The starting design is an 89-residue helical minibinder that rests its third and fourth helices against its target, an ArpU family transcriptional regulator from Lysinibacillus. Every structure and every effect on binding described here comes from computation, not from experiment.

Target sequence: MANQKNKKELTTWVLDKCLPKYFEMELQANSSQLPSMTSRWKETPSHSNDFHSSTESTAIKRAAAAEWVEAFHSNLNSLPELHRKLIQLKYLSRSAEGKYQGDEFVYPELNLSRSAYYIEKKSALYWLGLQLADDSIIQSVIQSE

Starting binder sequence: SEEFERFEESVREALEDPSKLPELAEKMKEMMPYLREFLASGAANSPEISDLVRDLQIAIEMSQIRGLKSRVLLEESAEIAEELIRELS

Predicted structure:
């Protein structure tokens, strides 16, 4: 099962699908952090509940995004410490240009040589991918697209 | 060795019967110091064996952290162990 072809497919899937979705879902989960100062308070419900329905739909989507992000972190937190830190530093933060951190900023923080770092990076992506692929909450969103 | 033969049998049993996977995980933890000592001695000077032992160590460490994901992790562990046994035989 763990041959090089399957490993590459899984790491590619994490890079192309899971990590981009993480930022999308984190944004959706945190969009409710914006104030509801658009006056979501209903003073007088006088007809069919379009405002209530829209608010309920938004809350459902926000809760689903939060659940997905929590599942992602739960899987990430099951990795060995080195791999977890590597994923967090390289992929879960953004540089000033809005991209992933450059490798040259990551491997010194992990006390790794450049060559060891690339080995660990591939390994971290593989083991994360194995966990994410088996998670029904993760897959319910990834496979729907 | 007799210990290695028992380990090999445990791997085969767990691959056929997933209810045996927790027992295999305990056996793998017991065997890991011996496998690392074996590699350090230079008796199996193979990058493939080194990589398999490292992957097995990772899988065991993760299984200690998360119980709910242990089935797929333990299955991957058993497959890694089977390949390691094949490389050593």
């Amino acid at each position: 099962m763990a041959n090089q072809k399957n490993k590459k497919e899984l790491t590619t899937w994490v890079l192309d699908k899971c990590l981009p979705k993480y930022f999308e879902m984190e944004l959706q989960a945190n969009s409710s952090q914006l104030p509801s100062m658009t006056s979501r308070w209903k003073e007088t419900p006088s007809h069919s509940n379009d405002f209530h329905s829209s608010t309920e739909s938004t809350a459902i989507k926000r809760a689903a995004a939060a659940e997905w992000v929590e599942a992602f972190h739960s899987n990430l937190n099951s990795l060995p410490e080195l791999h977890r830190k590597l994923i967090q530093l390289k992929y879960l933060s953004r540089s000033a240009e809005g991209k992933y951190q450059g490798d040259e900023f990551v491997y010194p923080e992990l006390n790794l040589s450049r060559s060891a770092y690339y080995i660990e990076k591939k390994s971290a992506l593989y083991w994360l991918g194995l966990q994410l692929a088996d998670d029904s909450i993760i897959q319910s969103v990834i496979q729907s697209e | 060795s007799e210990e290695f033969e028992r380990f090999e049998e445990s791997v085969r049993e767990a691959l056929e019967d997933p209810s045996k996977l927790p027992e295999l995980a305990e056996k793998m933890k017991e065997m890991m110091p011996y496998l690392r000592e074996f590699l350090a001695s230079g008796a199996a000077n193979s990058p493939e064996i080194s990589d398999l032992v490292r992957d097995l160590q990772i899988a065991i460490e993760m299984s200690q952290i998360r119980g709910l994901k242990s089935r797929v992790l333990l299955e991957e562990s058993a497959e890694i162990a089977e390949e390691l046994i094949r490389e050593l035989s």

The interface centers on the target's Trp127, surrounded by the binder's Asp55, Ile58, Ala59 and Met62 from helix 3 and Leu73, Glu76 and Ile80 from helix 4. Helix 3 also lies along the target's Ser78, Leu79 and Pro80, where a helix runs into a loop, and forms salt bridges to its Lys7 and Glu120. Each mutant is built on and compared with the template, the best design so far. All mutations are in the binder.

K69E with L73P gives a large predicted loss. The binder's Lys69 sits in a loop with no lasting hold on the target, while Leu73 leans on the target's Trp127. The mutant has no reliable modelled pose, so its contacts are unknown. Proline lacks the backbone hydrogen that a helix needs, so it may disturb helix 4.

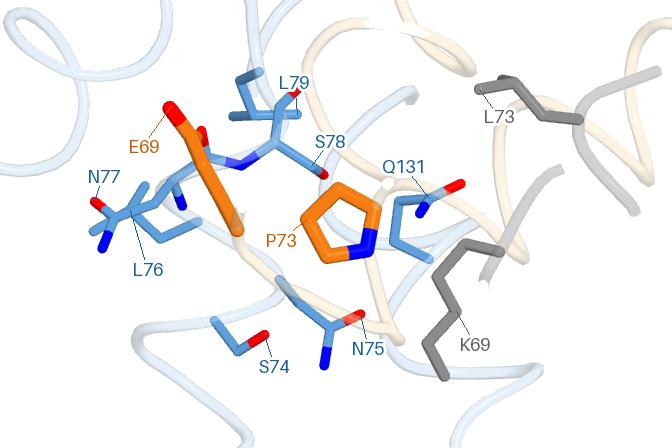
L73P and K69E are laid onto the template's pose, with old side chains in gray, new ones in orange, and target residues including Asn75, Ser78 and Gln131 in blue. Here and below, any dashes link polar atoms that lie close in one sampled model; a bond that most other predictions lack is treated as absent in the text.

The D55Y and E61Y mutant is expected to be a much weaker binder. In the template, Asp55 pairs with the target's Lys7 and touches Trp127, and Glu61 lies against the target's Pro80. The mutant cannot be placed with confidence. Lost charge pairing or the bulk of the new rings on helix 3 could be responsible.

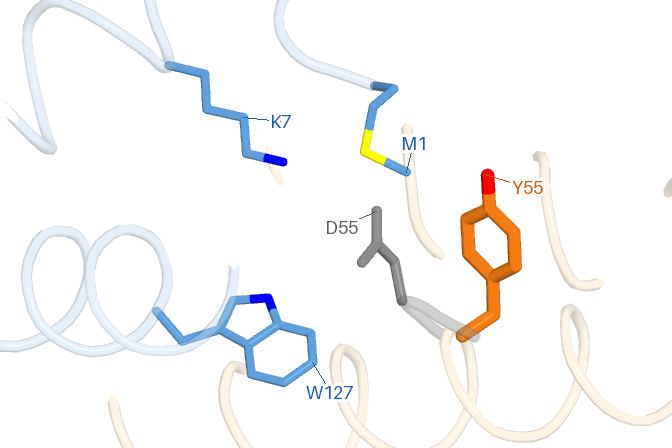
D55Y is shown with the target's Met1, Lys7 and Trp127.

Combining M62I and I65G leaves predicted binding about the same, and the template stays. Met62 reaches the target's Leu79, Pro80, Trp127 and Gln131, whereas isoleucine covers Ser78, Leu79 and Trp127. Glycine gives up Ile65's contact with Ser78. Elsewhere, the binder's Ile58 picks up the target's His83, and its Ser70 hydrogen-bonds to the target's Asp134, so gains and losses may cancel.

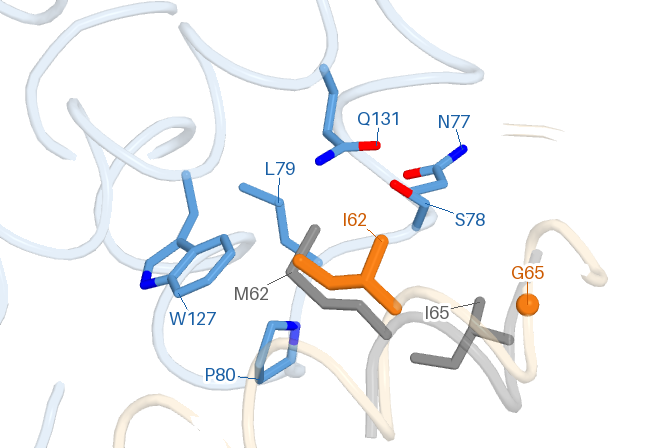
M62I and I65G appear beside the target's Ser78, Leu79, Pro80 and Trp127.

D55V plus R66K brings a large predicted loss. Valine cannot form Asp55's salt bridge to the target's Lys7. Lysine keeps the charge of Arg66, which rests on the target's Ser78, but lacks its flat guanidinium group. No dependable pose emerges to show which change matters.

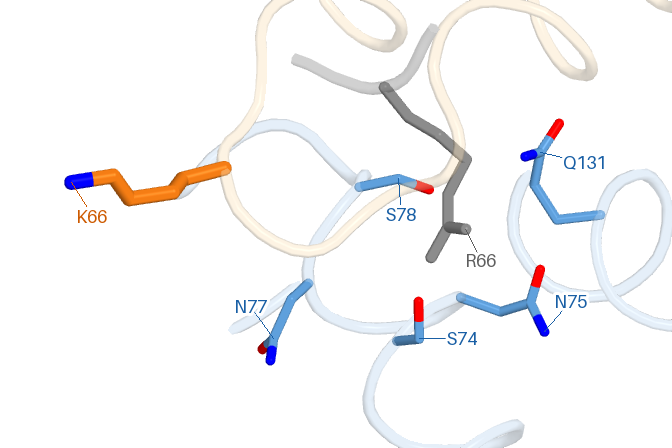
R66K is overlaid on the template's pose near the target's Asn75, Ser78 and Gln131.

With M62H and V72K, the design is expected to be a far weaker binder. Met62 sits in the middle of the interface, and Val72 on helix 4 meets the target's Leu130 and Asp134. The mutant's placement is uncertain, but both mutations put polar groups where greasy ones were, which probably suits this largely nonpolar surface poorly.

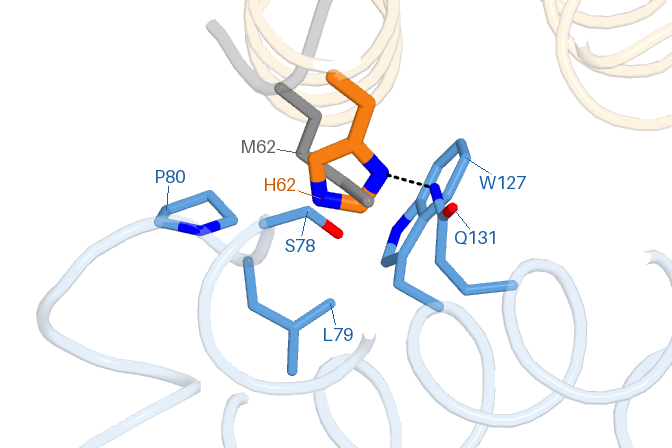
M62H is drawn among the target's Leu79, Pro80, Trp127 and Gln131.

M62W paired with R66A is also a large predicted loss, again without a trustworthy pose. Tryptophan may be too big for methionine's place between the target's Leu79 and Trp127, while alanine removes most of the side chain that lay on the target's Ser78.

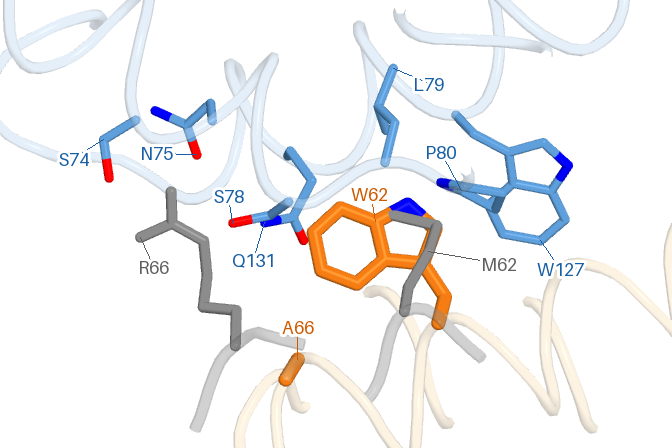
M62W and R66A are shown with the target's Ser78, Leu79, Trp127 and Gln131.

The I65L and E76L mutant is expected to be a weaker binder. Leu65 only grazes the target's Ser78 and Leu79, where isoleucine sat against Ser78. Leu76 keeps Glu76's contact with the target's Trp127 but loses Leu130 and the hydrogen bond to Tyr126. Although the binder's Ile58 gains the target's His83, its Val72 and Leu73 come away from Asp134 and Trp127 respectively, suggesting that helix 4 sits less snugly.

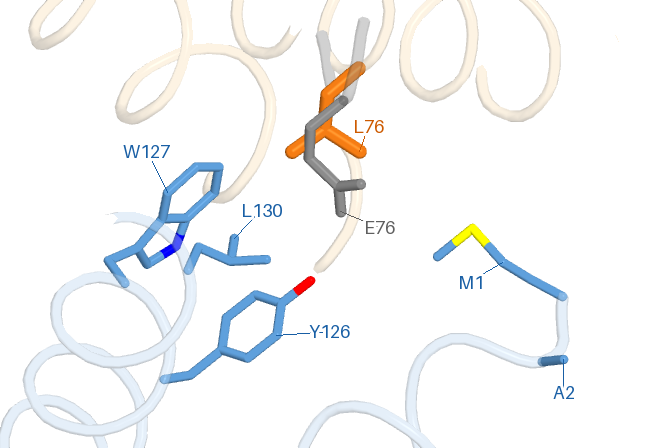
E76L appears next to the target's Tyr126, Trp127 and Leu130.

R66Y and E76I together produce a large predicted loss. They replace the arginine on the target's Ser78 with a rigid ring and remove the carboxylate that bonds to its Tyr126. The resulting complex is too uncertain to reveal any new contacts.

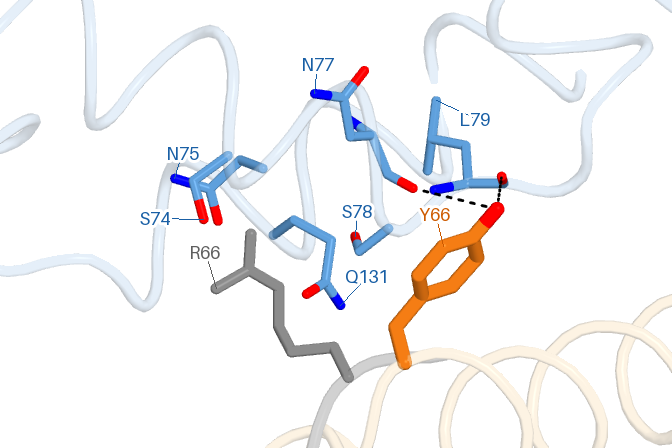
R66Y is shown near the target's Asn75, Ser78 and Gln131.

For K69Y with E76W, the prediction is a much weaker binder, with no well-defined pose. Since Lys69 has no stable contact to lose, suspicion falls on fitting tryptophan into Glu76's place against the target's Tyr126, Trp127 and Leu130, though the loop mutation may contribute.

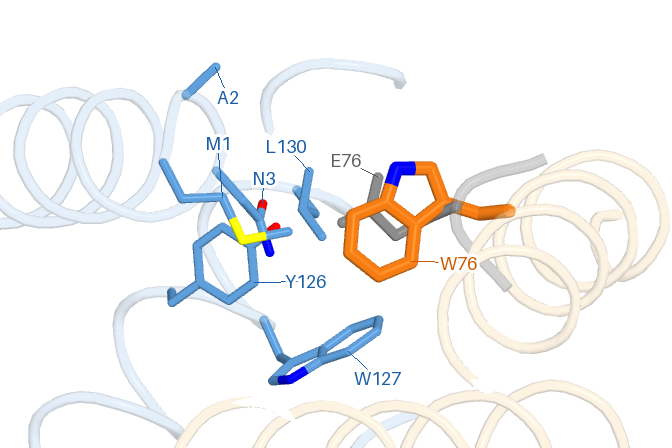
E76W is drawn with the target's Tyr126, Trp127, Leu130 and N-terminal residues.

I58V with I65Y leads to a large predicted loss. Val58 still touches the target's Pro80 and Trp127 and adds His83, but Tyr65 only brushes Ser78, on which isoleucine rested. The binder's Arg54 also loses its salt bridge to the target's Glu120, and its Asp55 leaves Trp127. The pair may shift how helix 3 lies.

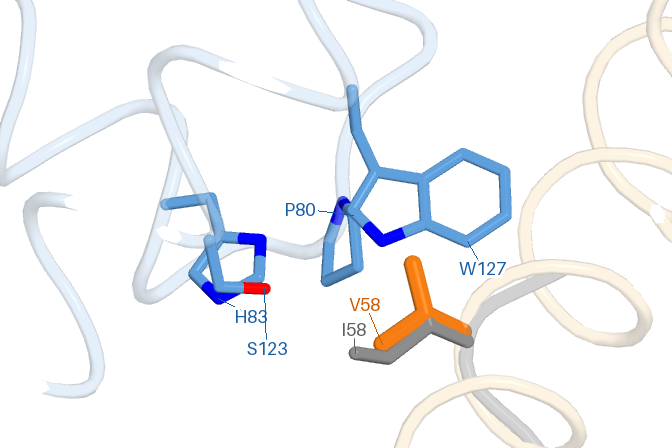
I58V is shown among the target's Pro80, His83, Ser123 and Trp127.

The E9R and M62I mutant is expected to be a stronger binder. Position 9, on the binder's helix 1, makes no persistent target contact before or after. Ile62 trades methionine's contact with the target's Pro80 for Ser78, keeping Leu79, Trp127 and Gln131. As in the earlier M62I mutant, Ile58 gains the target's His83 and Ser70 bonds to its Asp134, although here Leu73 slips off Trp127. A compact, branched side chain plausibly fits position 62 well, but an indirect effect of Arg9 cannot be excluded. Both mutations enter the template.

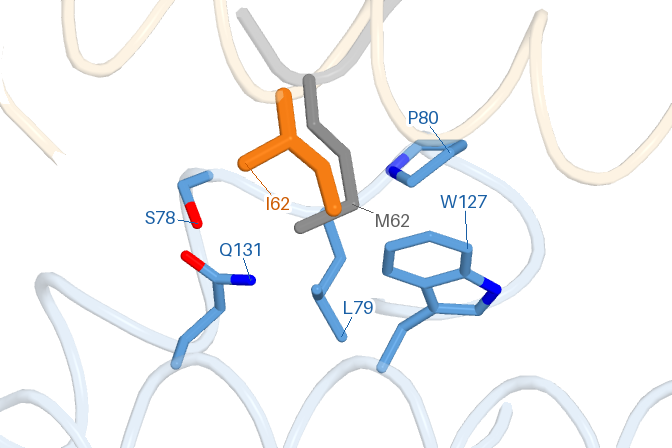
M62I appears with the target's Ser78, Leu79, Pro80, Trp127 and Gln131.

On this template, R54L plus E76F gives a large predicted loss. Leu54 gives up the salt bridge to the target's Glu120 and finds no replacement. Phe76 touches the target's Tyr126, Trp127 and Leu130 but cannot make glutamate's hydrogen bond. Meanwhile, the binder's Val72 loses Leu130 and its Ile80 loses Trp127, as if the ring props helix 4 away from the surface.

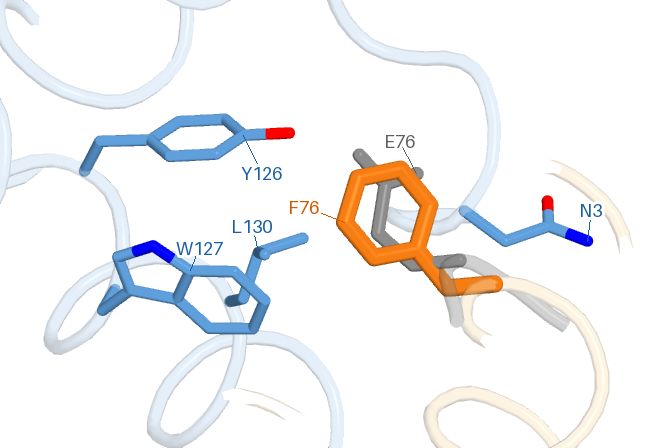
E76F is shown beside the target's Asn3, Tyr126, Trp127 and Leu130.

D51E with E76A yields a predicted gain, and both are carried forward. Asp51 on helix 3 has no steady partner, whereas glutamate, one carbon longer, forms a salt bridge with the target's Lys7. Ala76 gives up Glu76's contacts with the target's Tyr126 and Trp127 and only skims Leu130, while the binder's Asp55 gains a hydrogen bond to Trp127. The benefit could come from the new charge pair, from less crowding at position 76, or from both.

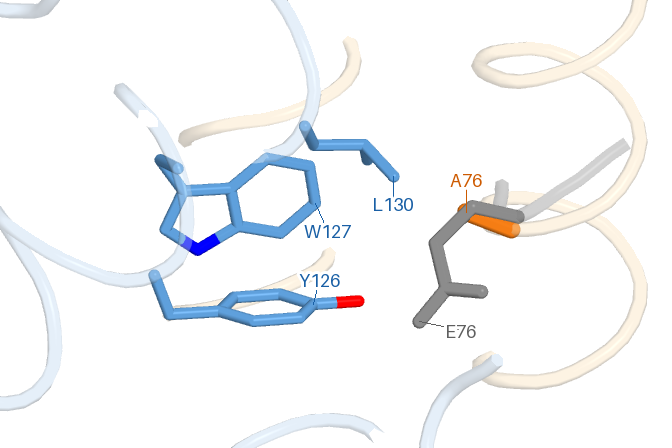
E76A is drawn with the target's Tyr126, Trp127 and Leu130.

Adding I65A and L73I is expected to make a stronger binder, which becomes the template. Ala65 keeps the contact with the target's Ser78 using only a methyl group. Leu73 had been barely reaching the target's Trp127 and Gln131, but Ile73 settles against both and against Leu130, and the binder's Ala76 now meets Trp127 too. Closer packing of helix 4 seems to outweigh the loss of the hydrogen bonds from the binder's Asp55 and Ser70, and of Ile62's contact with Gln131.

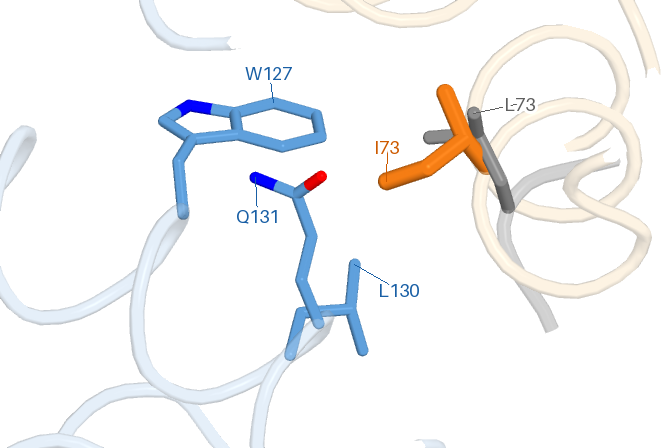
L73I appears alongside the target's Trp127, Leu130 and Gln131.

I58Y and R66Q result in a large predicted loss. Tyr58 retains isoleucine's contacts with the target's Pro80, His83 and Trp127 and adds a hydrogen bond to Glu120. In the current template, however, Arg66 hydrogen-bonds to the target's Asn75, Ser78 and Gln131, and glutamine keeps only Gln131. The binder's Ile62 also loses Ser78. The thinner polar network is a likely cause, though tyrosine's bulk may have its own cost.

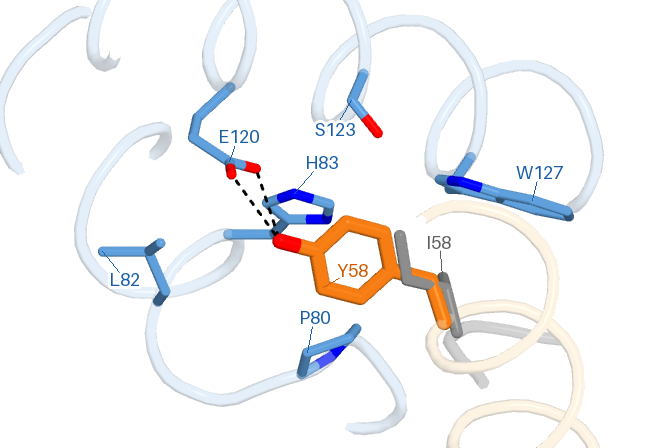
I58Y is shown with the target's Pro80, His83, Glu120 and Trp127.

The I62L and R66K mutant is expected to be a much weaker binder. Leu62 holds the target's Leu79 and Trp127 but lets go of Ser78 and Pro80, and Lys66 keeps only Gln131 among arginine's partners. The binder's Glu61, Ala65 and Ile73 lose the target's Pro80, Ser78 and Gln131 respectively. Both swaps look conservative, which suggests that shape matters here beyond charge or greasiness.

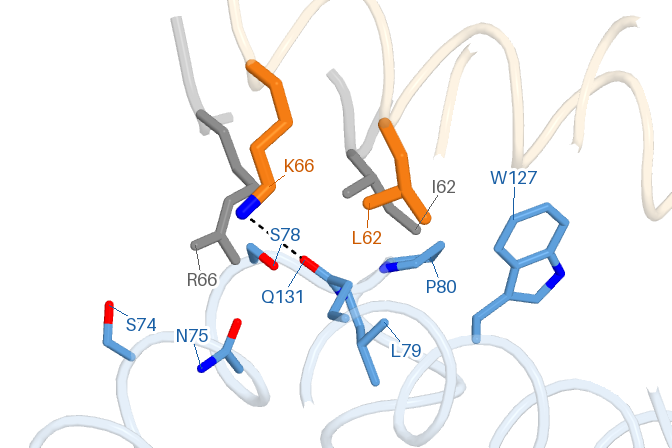
I62L and R66K are drawn with the target's Asn75, Ser78, Leu79, Pro80, Trp127 and Gln131.

The best design overall carries E9R, D51E, M62I, I65A, L73I and E76A. Its interface is modelled with confidence, and it is expected to be a much stronger binder than the starting design.

Final binder sequence: SEEFERFERSVREALEDPSKLPELAEKMKEMMPYLREFLASGAANSPEISELVRDLQIAIEISQARGLKSRVILEASAEIAEELIRELS

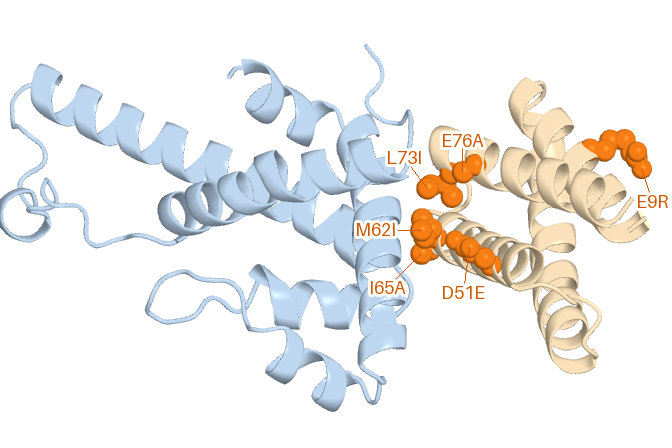
The whole final complex is shown with the target in pale blue, the binder in pale orange, and side chains that differ from the start as orange spheres.

For this target, the predictions favor a close-fitting, mostly nonpolar cradle around its Trp127. The binder builds it from isoleucines at 58, 62, 73 and 80, alanines at 59 and 76, and Asp55. Ile58 and Ile62 also cover the target's Pro80, while Val72 and Ile73 cover its Leu130. Alanine appears to be enough at binder positions 65 and 76. Around the rim, the favored polar groups are an arginine at 66, bonding to the target's Asn75, Ser78 and Gln131, and a glutamate at 51 that reaches its Lys7.

Because the mutations come in pairs, the warnings for individual binder positions are inferences. Every mutant that replaces Arg66, Asp55, Arg54 or Ile58 is a predicted loss. So are those with leucine or tyrosine at 65, a large hydrophobic residue at 76, histidine, tryptophan or leucine at 62, lysine at 72, or proline at 73. No mutant that adds an aromatic ring is predicted to help. The predictions favor compact side chains that let both helices lie close against the target's own tryptophan.